Engineer: The target is the sulfate transporter/antisigma-factor antagonist STAS from Spirochaeta thermophila: METLEIIHYLKDGDKLIFFLPRHLRAVGAYSLFTHAEKLIQEHNPSAILLDLSGTEYIDSTTIGTFLKLRACMLGRQGAFLLANIHPKVARILSDMHLYDYFSRFSDEALSRVREKVLDSVPVIDKRFLAPWYLKETHECLVKAAPALKESFLPLLRALEAKIALSCNQRAGV

The starting nanobody, numbered sequentially along its chain, is: QVQLQESGGGLVQPGGSLRLSCAASGSVSSIAVTGWYRQPPGKQREWVATIARRGVILYADSVKGRFAISRDNAKNTVYLQMNDLKPEDTAVYYCNAEMRFSPSWGQGTQVTVSS

In silico complex, binder last:
């Protein structure tokens, strides 16, 4: 049984700091993206920092989510950084040829920020996790790491089929 | 695309100083973040410092108070001033530039701190 873990965050000056949970997968990643987009529009932060010190696993949708948020921030001349990457996650990123793709830093002081009163990212019901989001995150991932294309091509084809079916069903209304 | 060229490395005694430069050319207006990384002999590349166009500056704990990152927008150059150098600062120093897609990396400049 997969347990959804809560993402906490804080606005610290002109930065948004997200503290990622032990495991982060598609529903949590989509929840993060949706809420971070809102906060970026509302606050126009100069940087987003993702604290990964407590994170032991991320899936391909989550890595694609990092790429989408990175592109959003860089398009606004802002920074997107991964902080305090756990060795298990560093290995996942390295195996996907993406470790050097992200700006990274280490800062022990983030543990003190984590002790403050934090907000929570609202968790999206998994029924609203749309195939288009899974497709977009994996397209971003393959673009950033072309060597992964063959590995993800069957998934991308399946998602294209699901999207086409969903559009036909809505067109019937 | 962005091209990056590091310079300013060399041999210095402990306690000495060096100033590294990362000169950018090409689509330089697209650069949002510039970082300095280093690869010590036989070790993985590690982060040193970051400067973002919108003012964020971050340092690794091991270099805080000794290194200073700065940017000259007129020259499209980012500097790393390294003071009070120690033997453990010996590494190839790389800069990178981040824009919406793939980052660009420089070729690296060798810094050797030895008596």
């Amino acid at each position: 049984m997969e347990t959804l873990e809560i993402i906490h965050y804080l606005k610290d000056g002109d930065k948004l700091i997200f503290f990622l949970p032990r495991h982060l997968r598609a529903v949590g990643a989509y929840s993060l993206f949706t809420h971070a987009e809102k906060l970026i529009q509302e606050h126009n932060p100069s940087a987003i920092l993702l604290d990964l010190s407590g994170t032991e696993y991320i899936d391909s949708t989550t890595i694609g989510t990092f790429l989408k948020l990175r592109a959003c921030m860089l398009g606004r001349q802002g920074a997107f950084l991964l902080a305090n990457i756990h060795p298990k996650v560093a290995r996942i990123l390295s195996d996907m040829h993406l470790y050097d793709y992200f700006s990274r830093f280490s800062d022990e002081a983030l543990s003190r920020v984590r002790e403050k009163v934090l907000d929570s990212v609202p968790v999206i019901d998994k029924r609203f996790l749309a195939p288009w989001y899974l497709k977009e995150t994996h397209e971003c991932l393959v673009k950033a790491a072309p060597a992964l294309k063959e590995s993800f091509l069957p998934l991308l084809r399946a998602l294209e089929a699901k999207i086409a079916l969903s559009c036909n069903q809505r067109a019937g209304v | 695309q962005v091209q990056l060229q590091e310079s300013g490395g060399g041999l210095v005694q402990p306690g000495g100083s060096l100033r590294l430069s990362c000169a950018a050319s090409g689509s330089v207006s697209s650069i949002a973040v510039t970082g300095w990384y280093r690869q010590p002999p036989g070790k993985q590349r590690e982060w040193v410092a970051t400067i973002a166009r919108r003012g964020v500056i971050l340092y690794a704990d091991s270099v805080k108070g000794r290194f200073a990152i700065s940017r000259d927008n007129a020259k499209n150059t980012v500097y790393l001033q390294m003071n009070d150098l120690k033997p453990e600062d010996t590494a190839v120093y790389y800069c990178n530039a981040e824009m919406r897609f793939s980052p660009s990396w420089g070729q690296g400049t060798q810094v050797t701190v030895s008596s």

Analyst: All structures and binding effects here are inferred by computation, not measured.

Engineer: What does Ser29→Arg + Thr50→Ala do to the binder?

Analyst: Predicted affinity falls sharply. In CDR2, Thr50 rests against target Leu81, a contact alanine loses. In CDR1, Ser29 grazes target Gln77, while arginine finds no steady partner. The lost packing may matter, but either substitution could be responsible. The starting design remains the baseline.

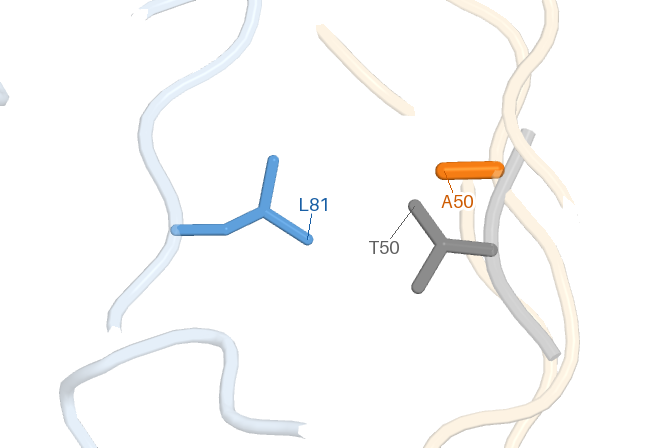
Thr50→Ala beside target Leu81, with the old side chain gray, the new one orange and the target blue. In every panel, a dashed line is a polar contact in that particular model; some don't hold up in repeat predictions, and the text doesn't count them.

Engineer: What about Ala32→Leu + Arg54→Ser?

Analyst: That design is far less likely to bind, by the model. Ala32 in CDR1 fits against target Leu74 and Gln77. Arg54 in CDR2 hydrogen-bonds to target Asn44 and the backbone of Asn44, Pro45 and Arg76. The variant has no reliable pose, so crowding by leucine and serine's short reach are only possible explanations.

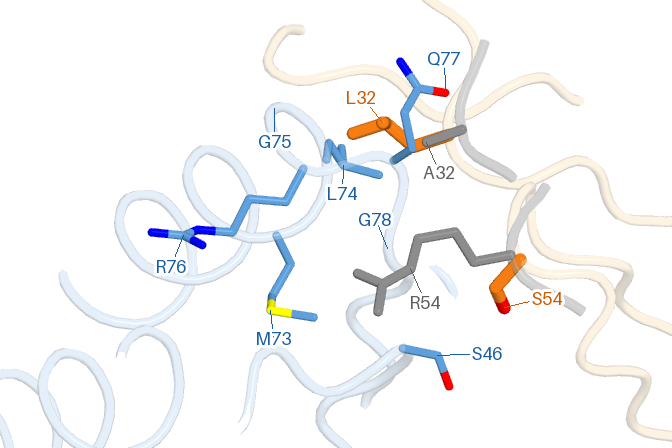
Ala32→Leu + Arg54→Ser laid onto the earlier pose, near target Ser46, Leu74 and Gln77.

Engineer: And Ile31→Asp alone, in CDR1?

Analyst: Predicted affinity is much lower. Ile31 only brushes target Gln77, and aspartate makes no lasting contact. However, binder Ala32 loses target Leu74 and Gln77, and binder Val33 loses target Ala79. Isoleucine may help position its neighbours.

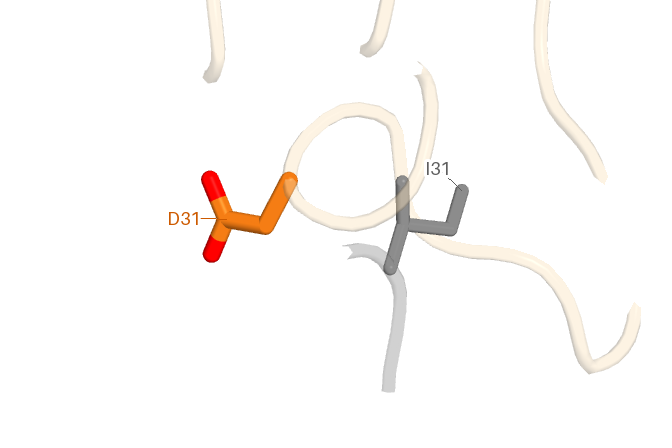
Ile31→Asp, with the old binder laid onto the new pose and no target residue close enough to draw.

Engineer: In CDR3, how does Ser102→Gly + Pro103→Gly fare?

Analyst: It comes out ahead in the prediction and becomes the baseline. Gly102 keeps serine's backbone hydrogen bond to target Tyr101 and adds one to Arg70, while Gly103 gives up proline's contact with Tyr101. Binder Phe101 trades its backbone bonds to those residues for packing against target Ala71. A more flexible loop may settle better, though neither substitution can take the credit alone.

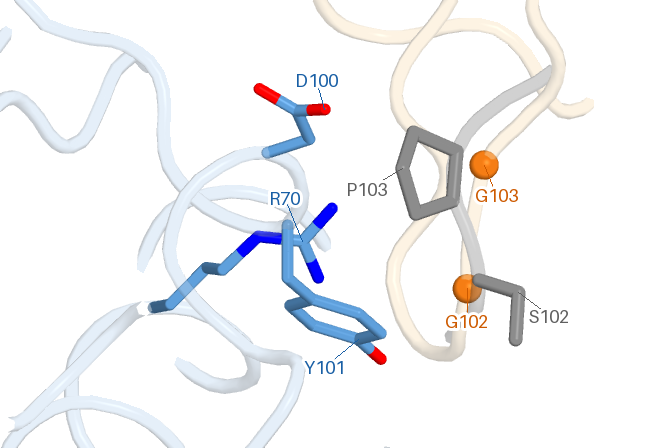
Ser102→Gly + Pro103→Gly with target Arg70, Asp100 and Tyr101.

Engineer: From there, what about Phe101→Ile + Gly102→Val?

Analyst: The modelled interaction gets much weaker. Phe101 lies against target Ala71 and Lys143, whereas isoleucine offers only a backbone bond to target Tyr101. Val102 lacks glycine's bonds to target Arg70 and Tyr101. Both losses may contribute.

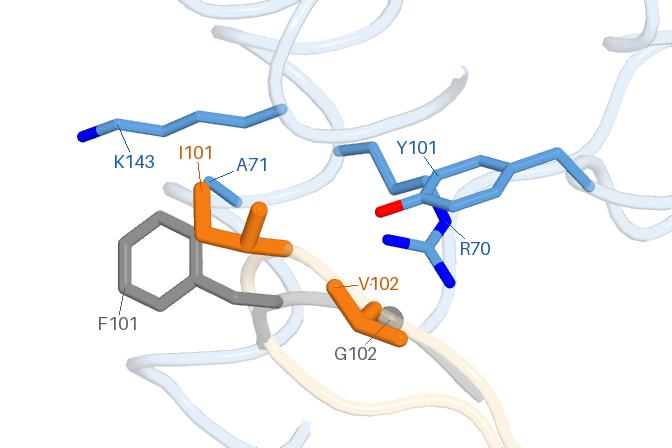
Phe101→Ile + Gly102→Val with target Arg70, Ala71, Tyr101 and Lys143.

Engineer: What happens with Arg54→His + Arg100→Lys?

Analyst: Predicted affinity falls steeply. His54 stays by target Gln77 and bonds to the Arg76 backbone, but loses arginine's bonds to Asn44 and Pro45, probably for lack of reach. In CDR3, Lys100 preserves the charge and most contacts, losing target Leu74.

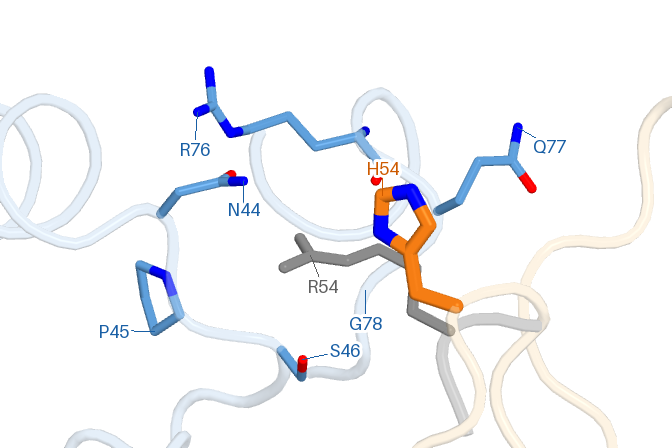
Arg54→His near target Asn44, Pro45, Arg76 and Gln77.

Engineer: And Arg54→Phe + Glu98→Leu?

Analyst: It comes out far behind in the prediction, with no dependable pose. Glu98 in CDR3 forms a salt bridge with target Arg70 and hydrogen-bonds to target Ser103. Neither hydrophobic replacement can supply the original side chain's polar bonds, but their effects cannot be separated.

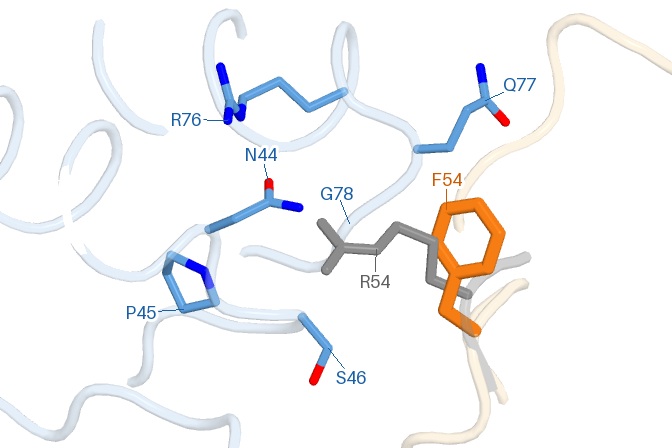
Arg54→Phe near target Asn44, Pro45, Ser46 and Gln77.

Engineer: What does Met99→Ile do in CDR3?

Analyst: Predicted affinity is about the same, so the baseline stays. Either residue bonds to target Arg70 through its own backbone, which may explain the tolerance. Binder Arg100 gains a bond to the backbone of target Ala71 and loses contact with Leu74.

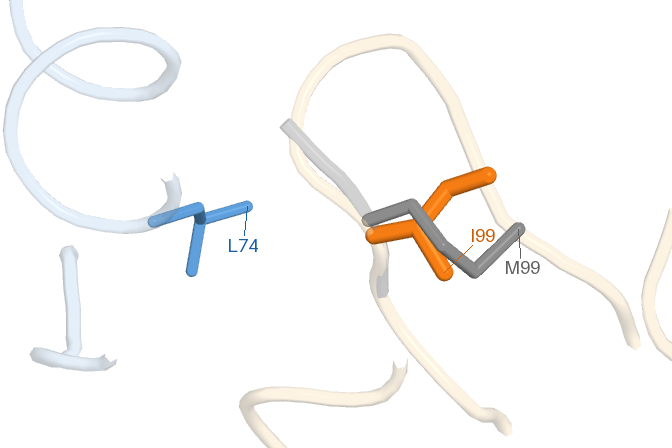
Met99→Ile beside target Leu74.

Engineer: How about Glu98→Thr + Arg100→His?

Analyst: By the model, this design is much less likely to bind. Thr98 touches target Leu74 but lacks glutamate's links to Arg70 and Ser103. His100 keeps target Ala71, losing Leu74, Gly75 and the backbone bond to Arg70. The loop appears to loosen its hold on that helix.

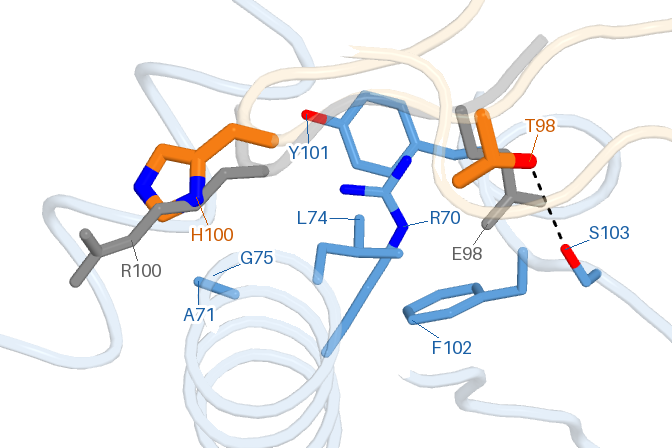
Glu98→Thr + Arg100→His with target Arg70, Ala71, Leu74, Gly75 and Ser103.

Engineer: And Ile31→Phe + Phe101→Leu?

Analyst: Predicted affinity is far lower. Phe31 has no stable partner, and Leu101 retains target Lys143 but loses Ala71. Binder Ala32 and Arg100 also lose target Leu74. Hydrophobicity alone seems insufficient at one or both positions.

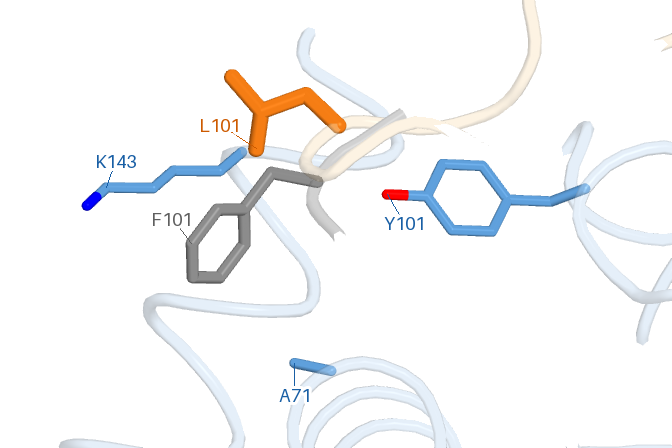
Phe101→Leu with target Ala71, Tyr101 and Lys143.

Engineer: What comes of Phe101→Ala + Gly102→Ala?

Analyst: The modelled interaction gets far weaker. Ala101 loses the ring's packing against target Ala71 and Lys143, Ala102 loses glycine's backbone bonds, and binder Met99 no longer bonds to target Arg70. Removing the ring may unseat the loop, though that substitution is not isolated.

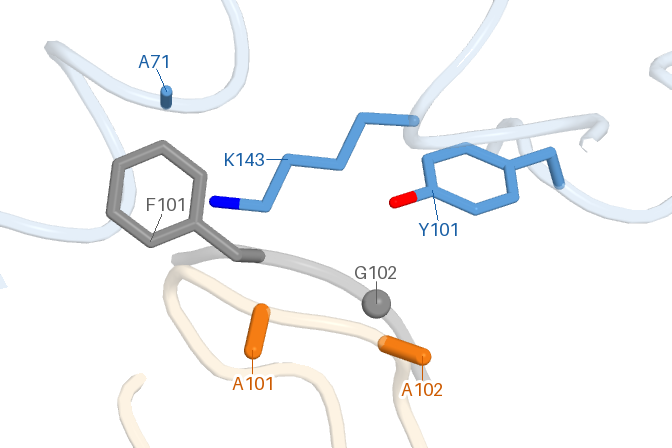
Phe101→Ala + Gly102→Ala with target Ala71, Tyr101 and Lys143.

Engineer: What about Ala32→Lys + Arg54→Tyr?

Analyst: The prediction puts it far behind, and its placement on the target is uncertain. Lysine may be too long for alanine's spot by target Leu74 and Gln77, and tyrosine lacks arginine's spread of hydrogen-bond donors.

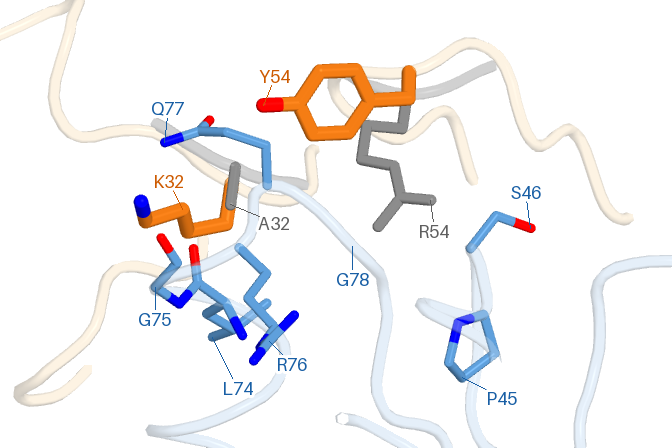
Ala32→Lys + Arg54→Tyr laid onto the earlier pose, near target Pro45, Leu74 and Gln77.

Engineer: And Ala52→Gly + Glu98→Gly?

Analyst: Predicted affinity rises, making this the baseline. Ala52 in CDR2 only skims target Gln77 and Ala79, and glycine makes no steady contact. Gly98 gives up the salt bridge to target Arg70 and the bonds to Ser103. The contacts do not explain the gain, but they suggest that salt bridge is dispensable here.

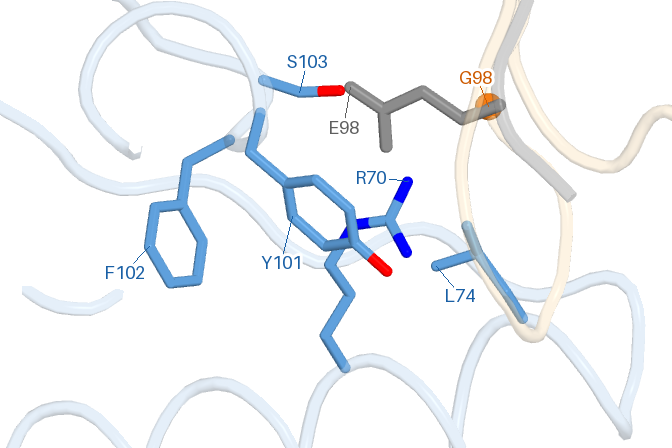
Glu98→Gly with target Arg70, Leu74 and Ser103.

Engineer: How does Arg54→His + Gly98→Ala compare with that?

Analyst: Its predicted affinity is much lower. His54 keeps only packing against target Gln77, losing the bonds to Asn44, Pro45 and Arg76. Ala98, like glycine, hardly reaches the target, so position 54 is the likelier cause.

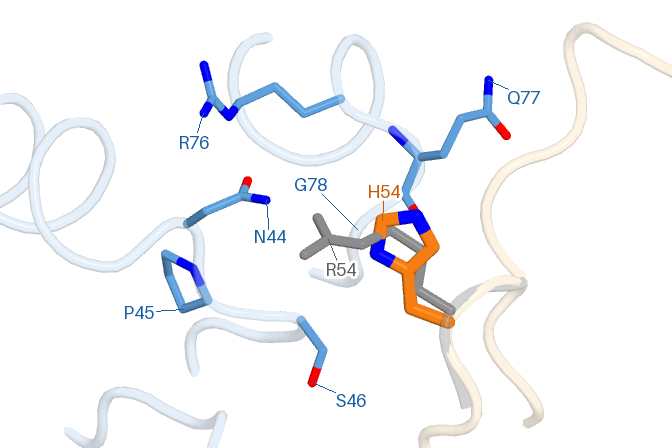
Arg54→His with target Asn44, Pro45, Arg76 and Gln77.

Engineer: What does Gly103→Val do?

Analyst: The modelled interaction gets stronger, and valine joins the baseline. Where glycine has no steady partner, valine nestles against target Tyr101. A compact hydrophobic side chain suits an aromatic neighbour, and may restore the contact proline made without proline's backbone constraint.

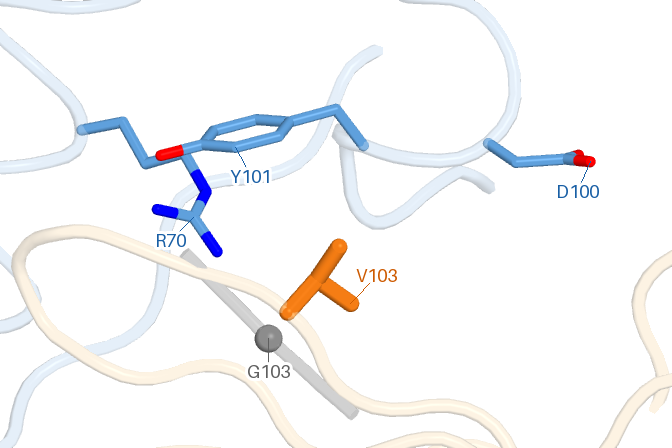
Gly103→Val with target Arg70, Asp100 and Tyr101.

Engineer: And Met99→Leu + Gly102→Glu?

Analyst: It comes out roughly level in the prediction and is not kept. Leu99 and Glu102 preserve the backbone bonds to target Arg70, and Glu102 also the one to Tyr101. Binder Arg100 and Phe101 gain hydrogen bonds without evident benefit.

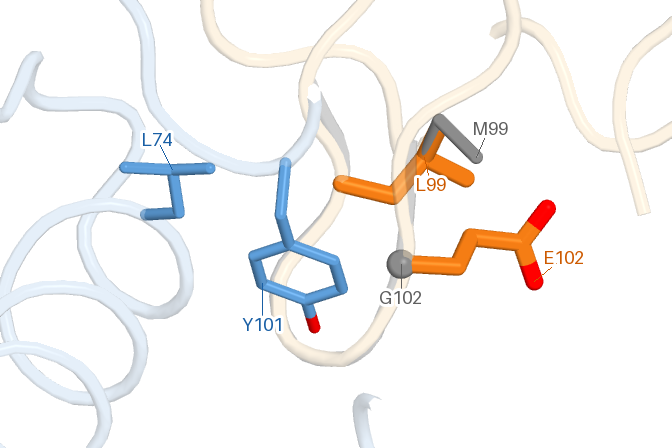
Met99→Leu + Gly102→Glu with target Leu74 and Tyr101.

Engineer: What about Ser29→Asp + Gly102→Leu?

Analyst: Predicted affinity hardly moves, and the baseline stands. Asp29 adds a backbone bond to target Gln77, while Leu102 retains those to Arg70 and Tyr101. In this loop, position 102 seems to work mainly through its backbone.

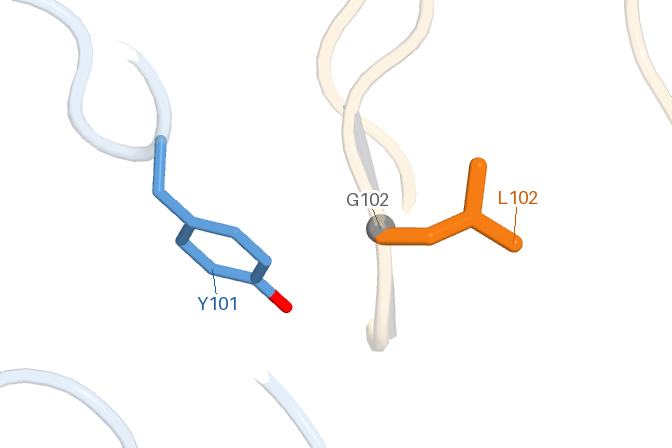
Gly102→Leu beside target Tyr101.

Engineer: And Arg54→Leu alone?

Analyst: Predicted affinity falls a long way. The binder adopts a different pose, with Leu54 against target Leu156, Arg157 and Glu160 instead of the patch around Asn44 and Gln77. This lone substitution is the clearest sign that arginine helps anchor the original pose.

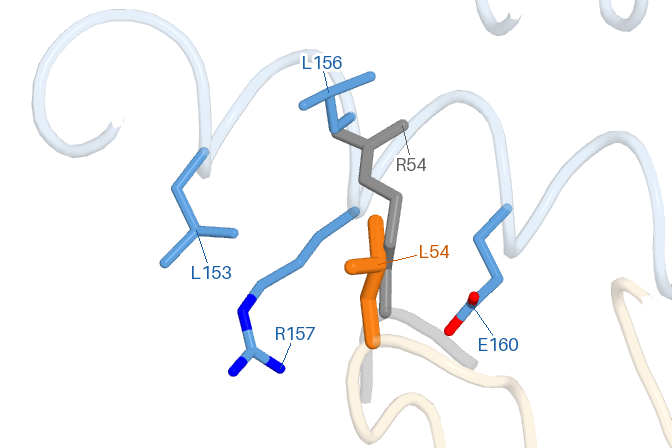
Arg54→Leu with the old binder laid onto the new pose, near target Leu156, Arg157 and Glu160.

Engineer: Which design is best overall?

Analyst: The one carrying Ala52→Gly + Glu98→Gly + Ser102→Gly + Pro103→Val comes out far ahead of the start in the prediction, with a confidently modelled interface. Its sequence is: QVQLQESGGGLVQPGGSLRLSCAASGSVSSIAVTGWYRQPPGKQREWVATIGRRGVILYADSVKGRFAISRDNAKNTVYLQMNDLKPEDTAVYYCNAGMRFGVSWGQGTQVTVSS

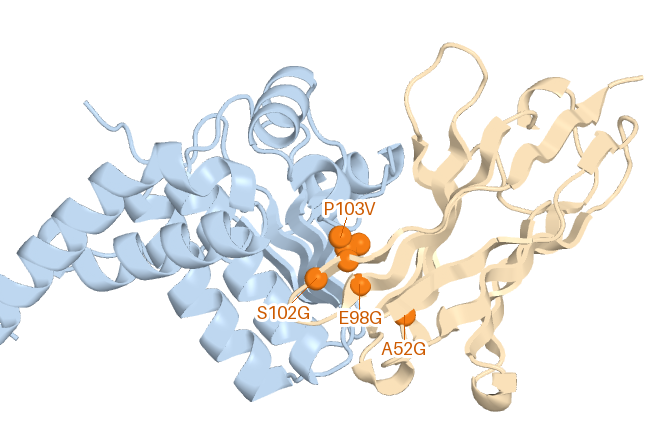
The final complex, with the target pale blue, the binder pale orange and side chains that differ from the start as orange spheres.

Engineer: What does this target want from a binder?

Analyst: The predictions favor arginine at binder position 54, long enough to hydrogen-bond to target Asn44 and Pro45 while lying against Ser46 and Gln77. Every design replacing it comes out far behind. They also favor keeping Ile31, apparently to support Ala32 and Val33 against target Leu74, Gln77 and Ala79.

In CDR3, they favor backbone bonds to target Arg70 and Tyr101, with a compact hydrophobic valine at 103. Positions 99 and 102 accept some variety where those bonds survive. Glycines at 52 and 98 are favored as a pair. The framework also contributes, although no substitution tests it: binder Tyr37 and Trp47 bond to the backbone of target Arg104, and binder Arg45 and Trp105 engage target Asp100.

By the model, the clearest things to avoid are replacing Arg54 and putting aspartate at 31. Bulk at 32 and the loss of Thr50, Arg100 or the Phe101 ring also look unfavorable, though that evidence comes only from paired substitutions.